# Mutating a minibinder against a TlpA family reductase

A phenylalanine sits in a loop near the start of the target chain, its aromatic ring close in sequence to both acidic and basic side chains. It belongs to a TlpA family protein disulfide reductase from a Chitinophagaceae bacterium, possibly represented here by a single domain.

Target sequence: MGNPVSLADFKGKYVLLDFWASWCVPCRAENPNIVKAFRTYKDKGFTVLGVALERPDDKQLWMDAIHKDQLTWTQVSDFKFWNNDVAKLYGIAAVPQNFLIDPNGKIIEKNIKGEELEKMLTELFVN

Starting binder, a helical miniprotein of 63 residues: MSADDAIELLERMAENGGSAEDYRLAAAVLLMFAENTDDPEDRRKLFRASREQLRKAEEVERQ

Predicted structure:
Amino acid sequence: MGNPVSLADFKGKYVLLDFWASWCVPCRAENPNIVKAFRTYKDKGFTVLGVALERPDDKQLWMDAIHKDQLTWTQVSDFKFWNNDVAKLYGIAAVPQNFLIDPNGKIIEKNIKGEELEKMLTELFVN
Amino acid sequence: MSADDAIELLERMAENGGSAEDYRLAAAVLLMFAENTDDPEDRRKLFRASREQLRKAEEVERQ
């Protein structure tokens, strides 16, 4: 079952920082690809951090989306949508958006999805 | 995972990038962790870490 807050161990891992929302149709369409990647590589040094940009009244929709889409990795939301915290601090204008972070904290890829995500992770973990 | 682990990851991410934008990304995610953490000591650590990343972003912009 989806867990709104589950602080995972990021140390020594590649982390996909995934900005999404339950109301975001293209985000929901990408979620199965991320689930496949997580299930394939979670025991090999890969994890995901989901950061959801939800409206104040959307907590149940967020939890339902996590459950339905099987997003079993660490999920956080402030339920303030774009109005002050995440959008203002970083200038994130749209979802989906993601950042692939290596074990040393370096962003090595931005906005990678679908087949390109699979190819990148294969290169990182199969080679 | 502890608050310390999240802080270490995000501070290293921002420092490796070095731009104000990188520090602001770290600050935003740390704030999200703080707002999703129930332990009062961990919340204070995460809020403080978020504000420190914002201070570093301002420092970089003044250069």
């Amino acid at each position: 079952m989806g867990n709104p807050v589950s602080l995972a161990d990021f140390k020594g891992k590649y982390v996909l920082l995934d900005f999404w929302a339950s109301w975001c149709v293209p985000c929901r369409a990408e979620n199965p690809n991320i689930v496949k990647a997580f299930r394939t590589y979670k025991d090999k040094g890969f994890t995901v951090l989901g950061v959801a940009l939800e409206r104040p009244d959307d907590k149940q929709l967020w939890m339902d989306a996590i459950h339905k889409d099987q997003l079993t990795w660490t999920q956080v939301s402030d339920f303030k949508f774009w109005n002050n915290d995440v959008a203002k601090l970083y200038g994130i204008a749209a979802v989906p958006q993601n950042f692939l972070i290596d074990p040393n904290g370096k962003i090595i890829e931005k906005n990678i999805k679908g087949e390109e995500l699979e190819k990148m992770l294969t290169e990182l973990f199969v080679n | 995972m502890s608050a310390d682990d999240a802080i270490e990851l995000l501070e290293r991410m921002a420092e490796n990038g070095g731009s104000a934008e990188d520090y602001r990304l770290a600050a935003a995610v740390l704030l999200m962790f703080a707002e999703n953490t129930d332990d009062p000591e961990d919340r204070r650590k995460l809020f403080r870490a978020s504000r420190e990343q914002l201070r570093k972003a301002e420092e970089v912009e003044r250069q």

All structures and binding effects described here were inferred by computation, and none was observed in an experiment. Each candidate was made from the working design, the best so far, and compared with it. The starting binder had no reliably predicted position on the target.

## Leu9Asp

Leu9Asp, in the binder's first helix, was predicted to diminish binding. It traded a hydrophobic side chain for a charge that is costly to bury, but neither version docked convincingly, so no contact explained the result.

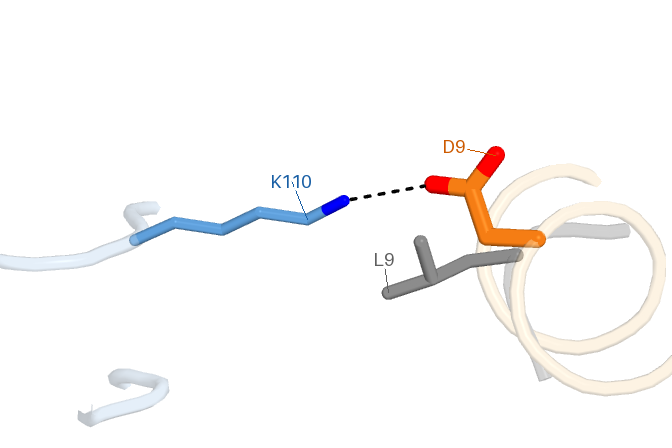
Leu9Asp near target Lys110, with the old binder laid onto the new pose, the old side chain gray, the new one orange and target residues blue. Here and below, any dashes link polar atoms that lie close in one sampled model; the description keeps to bonds found in a majority of the models.

## Arg12His

With Arg12His, also in the first helix, the modelled interaction got weaker. Histidine is shorter than arginine and usually uncharged, though the pose was too uncertain to show whether either difference mattered.

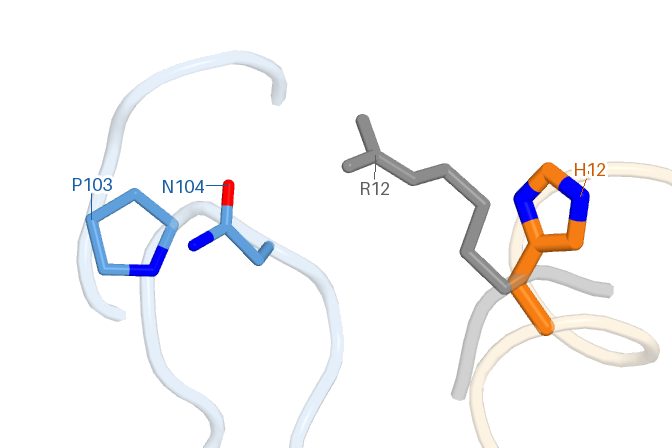
Arg12His with target Pro103 and Asn104.

## Asn36Arg

Asn36Arg came out behind in the prediction. It put a long, positive side chain at the end of the second helix, and the binder still lacked a dependable pose.

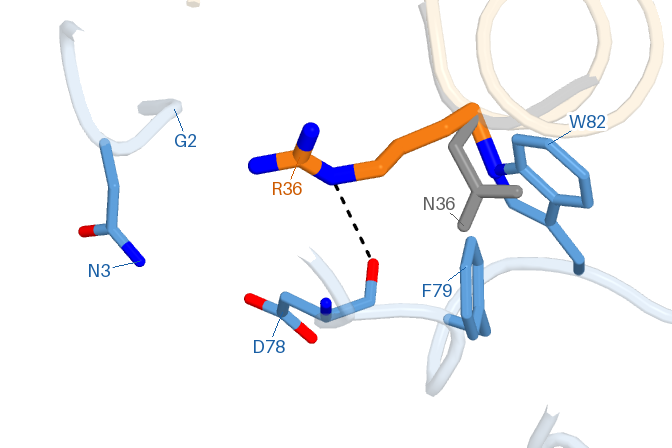
Asn36Arg near target Asn3, Asp78 and Trp82, with the old binder laid onto the new pose.

## Val29Ile

The candidate carrying Val29Ile was predicted to bind more weakly. This second-helix mutation added just one carbon, and no trustworthy contacts were available to explain its cost.

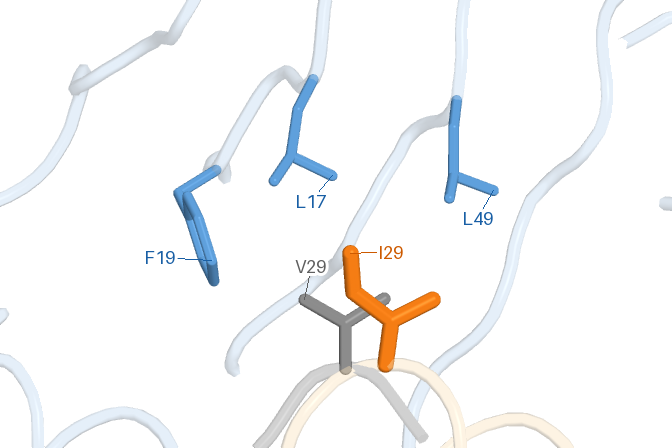
Val29Ile with target Leu17, Phe19 and Leu49.

## Phe33Tyr

Phe33Tyr, further along that helix, was predicted to be deleterious. The added hydroxyl would need a hydrogen-bond partner if buried, but with the docking unresolved, that explanation remained a guess.

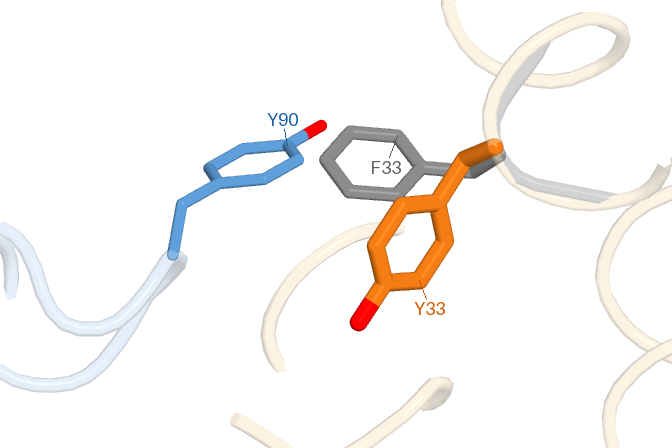
Phe33Tyr near target Tyr90, with the old binder laid onto the new pose.

## Leu25Lys and Ala27Pro

Together, Leu25Lys and Ala27Pro weakened the modelled interaction. Lysine replaced a hydrophobic group with a charge, while proline tends to disrupt a helix. Either could have been responsible, and the pose remained uncertain.

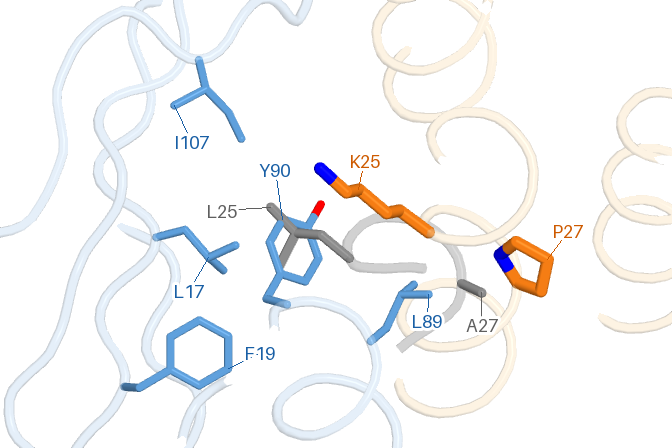
Leu25Lys and Ala27Pro with target Phe19, Leu89 and Tyr90.

## Met32His

Met32His was predicted to diminish binding. A polar ring replaced a flexible, nonpolar chain in the second helix, with neither version placed reliably enough to compare contacts.

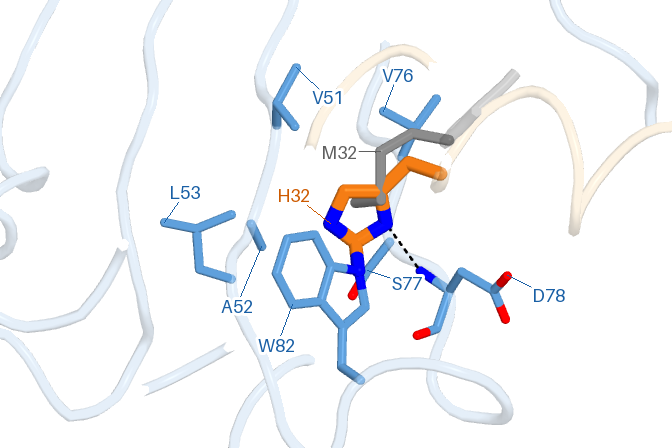
Met32His with target Val51, Leu53 and Asp78.

## Glu21Leu

Glu21Leu fell behind in the prediction. Swapping an acid for a hydrophobic residue early in the second helix did not settle the pose, and the reason for the loss was unclear.

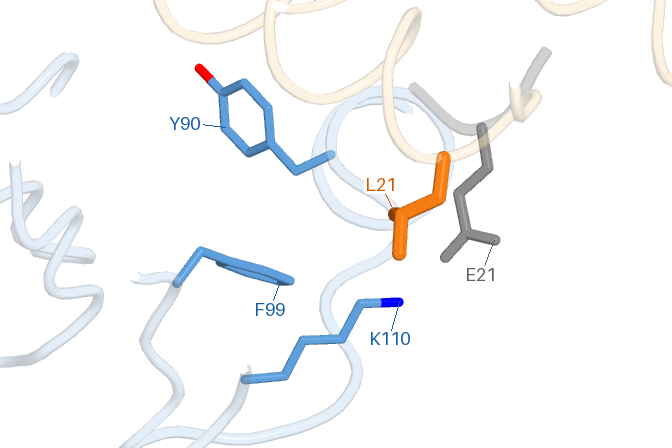
Glu21Leu with target Tyr90, Phe99 and Lys110.

## Met13Leu and Phe33Asn

The pair Met13Leu and Phe33Asn was predicted to be deleterious. Losing the aromatic ring was the more drastic chemical change, but the two effects could not be separated, and no credible pose emerged. The starting sequence remained the working design.

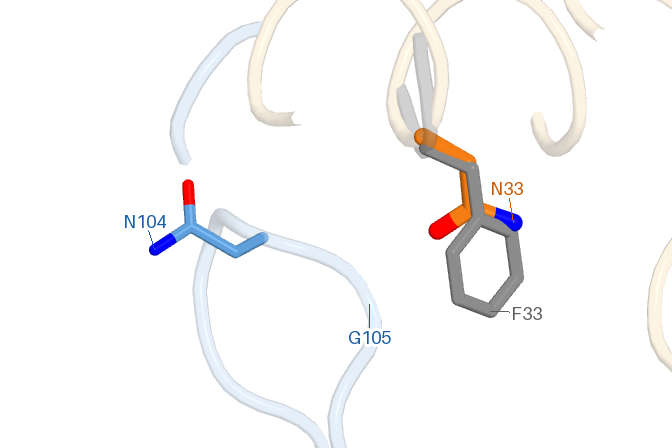
Phe33Asn near target Asn104 and Gly105, with the old binder laid onto the new pose.

## Met1Val and Glu35Arg

Met1Val with Glu35Arg was predicted to boost binding, and both were carried forward. The binder now had a well-defined pose. Its Arg35, in the second helix, formed a salt bridge with target Asp78 and packed against that residue and target Lys80, despite sharing the lysine's charge. Binder Val1 only grazed target Ala8.

The original glutamate might have been repelled by Asp78, making the charge reversal a plausible explanation, although neither mutation was tested alone.

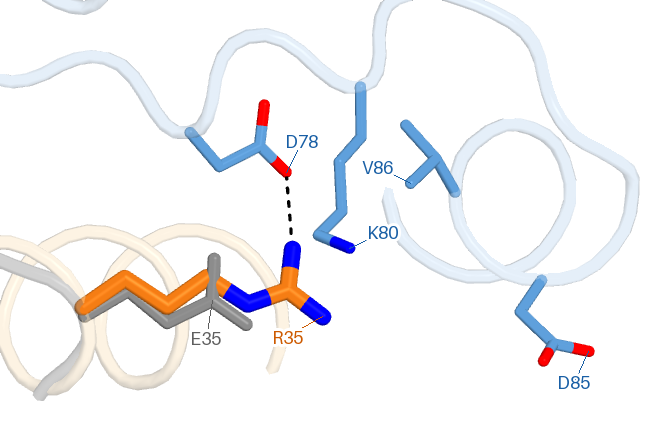
Glu35Arg with target Asp78 and Lys80.

## Phe33Ser

Phe33Ser made the modelled interaction much weaker and was dropped. In the working design, binder Phe33 rested against target Phe10, Leu49 and Val76. With serine, the binder lost its defined pose altogether.

A small polar group probably could not cover this hydrophobic patch. The earlier tyrosine and asparagine candidates also fitted a preference for a wholly nonpolar ring, though their poses were uncertain and asparagine came with another mutation.

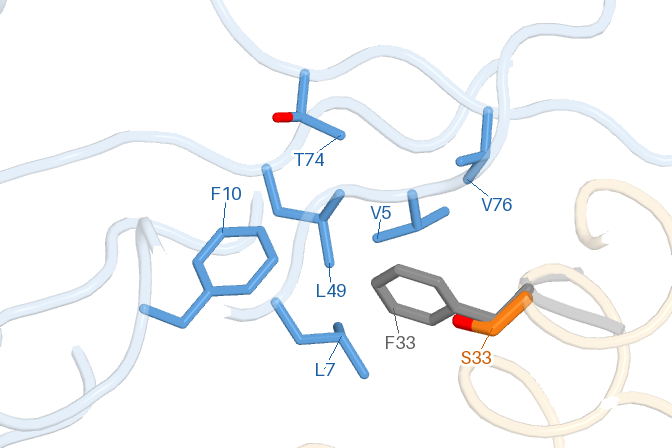
Phe33Ser with target Phe10, Leu49 and Val76.

## Asp5Ser

Asp5Ser was predicted to be beneficial and joined the working design. Binder Asp5, in the first helix, had sat close to the like charge of target Asp9. Serine removed that pairing and hydrogen-bonded to the backbone of target Phe10. Both relief of repulsion and the new bond may have helped.

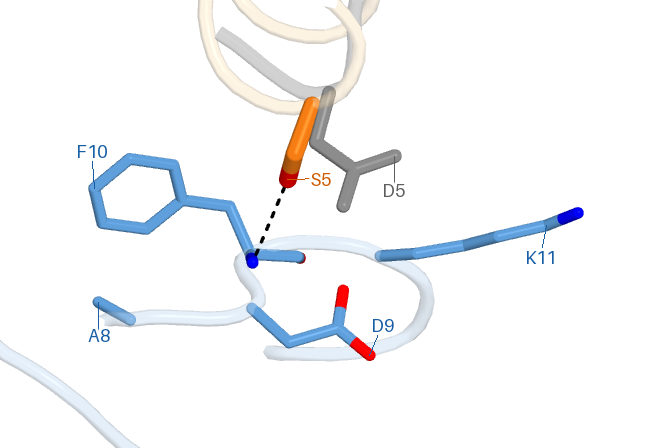
Asp5Ser with target Asp9 and Phe10.

## Ala28Leu

The Ala28Leu candidate was predicted to bind more tightly, so it became the working design. In the second helix, alanine had touched target Val86 and Leu89, whereas leucine lay against target Phe19 and Tyr90. The larger side chain probably filled the space beside these rings better. Elsewhere, binder Val1 gained packing against target Ala8.

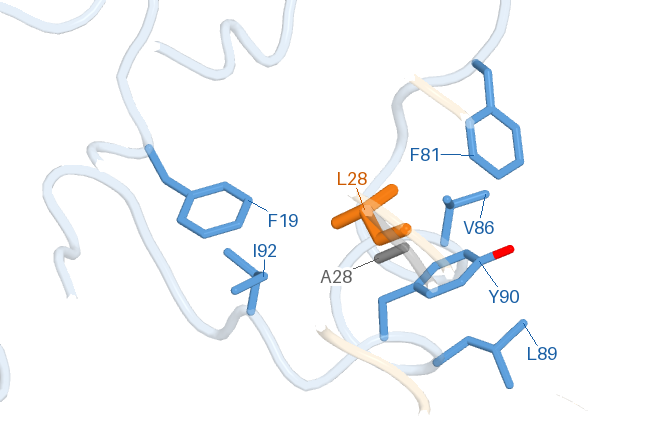
Ala28Leu with target Phe19, Val86, Leu89 and Tyr90.

## Asn36Ser and Thr37Ser

Asn36Ser and Thr37Ser came out ahead in the prediction, and both were kept. Binder Asn36 had packed against target Asn3 and Val76 and hydrogen-bonded to Asn3 and the Ser77 backbone. Serine retained the Val76 and Ser77 contacts but gave up Asn3.

Binder position 37, in the following loop, made no consistent contact in either form, and Val1 lost its packing on target Ala8. The contacts therefore did not explain the gain, nor could it be assigned to one mutation.

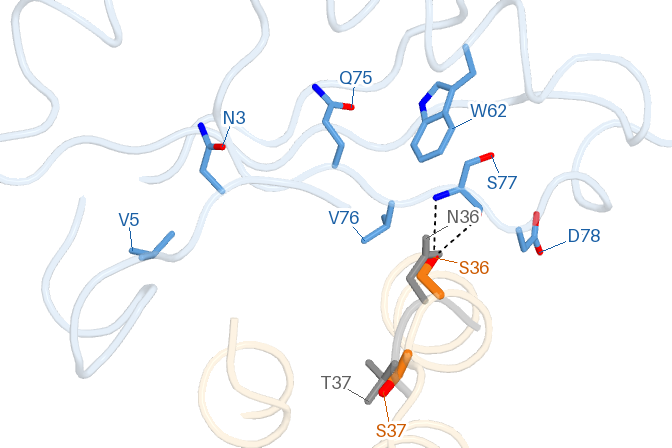
Asn36Ser and Thr37Ser with target Asn3, Val76 and Ser77.

## Leu9Phe

Leu9Phe was predicted to be about neutral, and leucine stayed. Both side chains nestled against target Phe10, Val15 and Ile101. Binder Val1 regained its packing on target Ala8, while binder Ser5 lost its backbone hydrogen bond. Taken with the earlier aspartate result, this suggested that position 9 needed hydrophobicity but gained little from extra bulk.

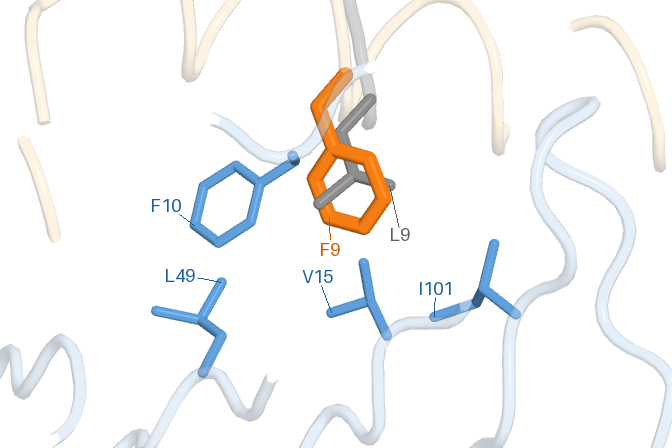
Leu9Phe with target Phe10, Val15 and Ile101.

## Ala6Ile

With Ala6Ile, the modelled interaction got stronger, and the mutation was kept. Alanine in the first helix had only brushed target Phe10, while isoleucine packed against it.

Elsewhere, binder Ser5 lost its bond to the Phe10 backbone, binder Phe33 lost contact with Phe10, and binder Ser36 stopped packing on target Val76. Better coverage of the ring by isoleucine may have outweighed those losses.

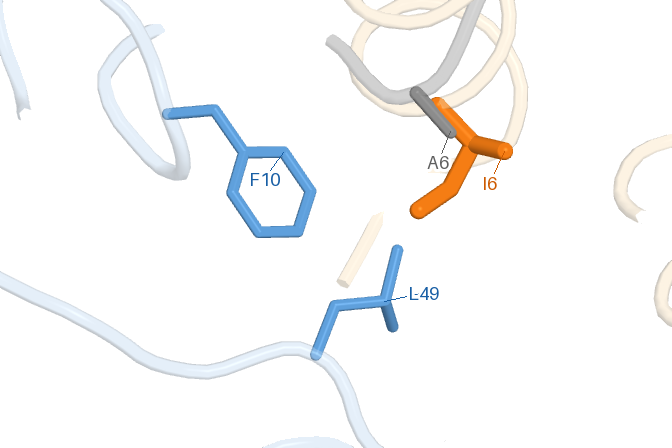
Ala6Ile with target Phe10 and Leu49.

## The final design

This last candidate was the best overall, carrying Met1Val, Asp5Ser, Ala6Ile, Ala28Leu, Glu35Arg, Asn36Ser and Thr37Ser. It came out far ahead of the starting binder in the prediction, with a confidently modelled interface.

Final sequence: VSADSIIELLERMAENGGSAEDYRLAALVLLMFARSSDDPEDRRKLFRASREQLRKAEEVERQ

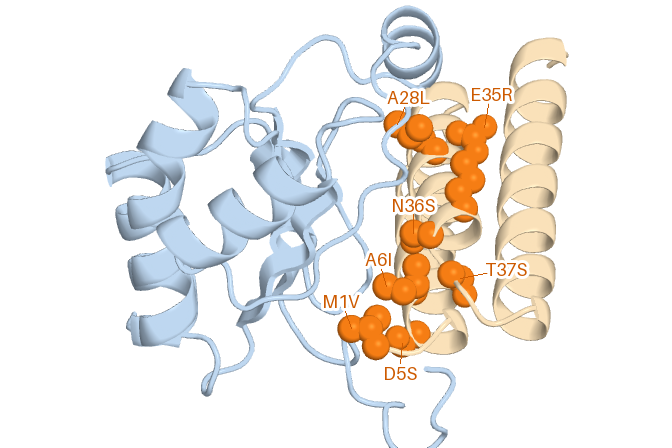
The final complex, with the target pale blue, the binder pale orange and side chains that differ from the start as orange spheres.

## What this target wants from a binder

The predictions favored a hydrophobic face spread over two helices. In the first, binder Ile6 and Leu9 covered target Phe10, with Leu9 also reaching Val15 and Ile101. Binder Met13 met target Ile101 and Ile107.

In the second helix, binder Leu25 and Val29 lay against target Phe19, Leu28 against Tyr90, and Met32 against Val51 and Leu53. Binder Phe33 covered target Leu49, Thr74 and Val76. Larger aliphatic side chains were favored over alanine at positions 6 and 28, but extra bulk gave no predicted benefit at 9 or 29.

Around that core, the predictions favored polar groups suited to the target's acids: neutral Ser5, finally hydrogen-bonded to target Asp9, and positive Arg35, paired with target Asp78, although Arg35 was never tested alone. Binder Arg12 and Asn16 hydrogen-bonded to the backbone of target Asn104.

The predictions argued against an acid beside target Asp9, and probably beside Asp78, and against polar or charged replacements in the hydrophobic face, most clearly at binder Phe33.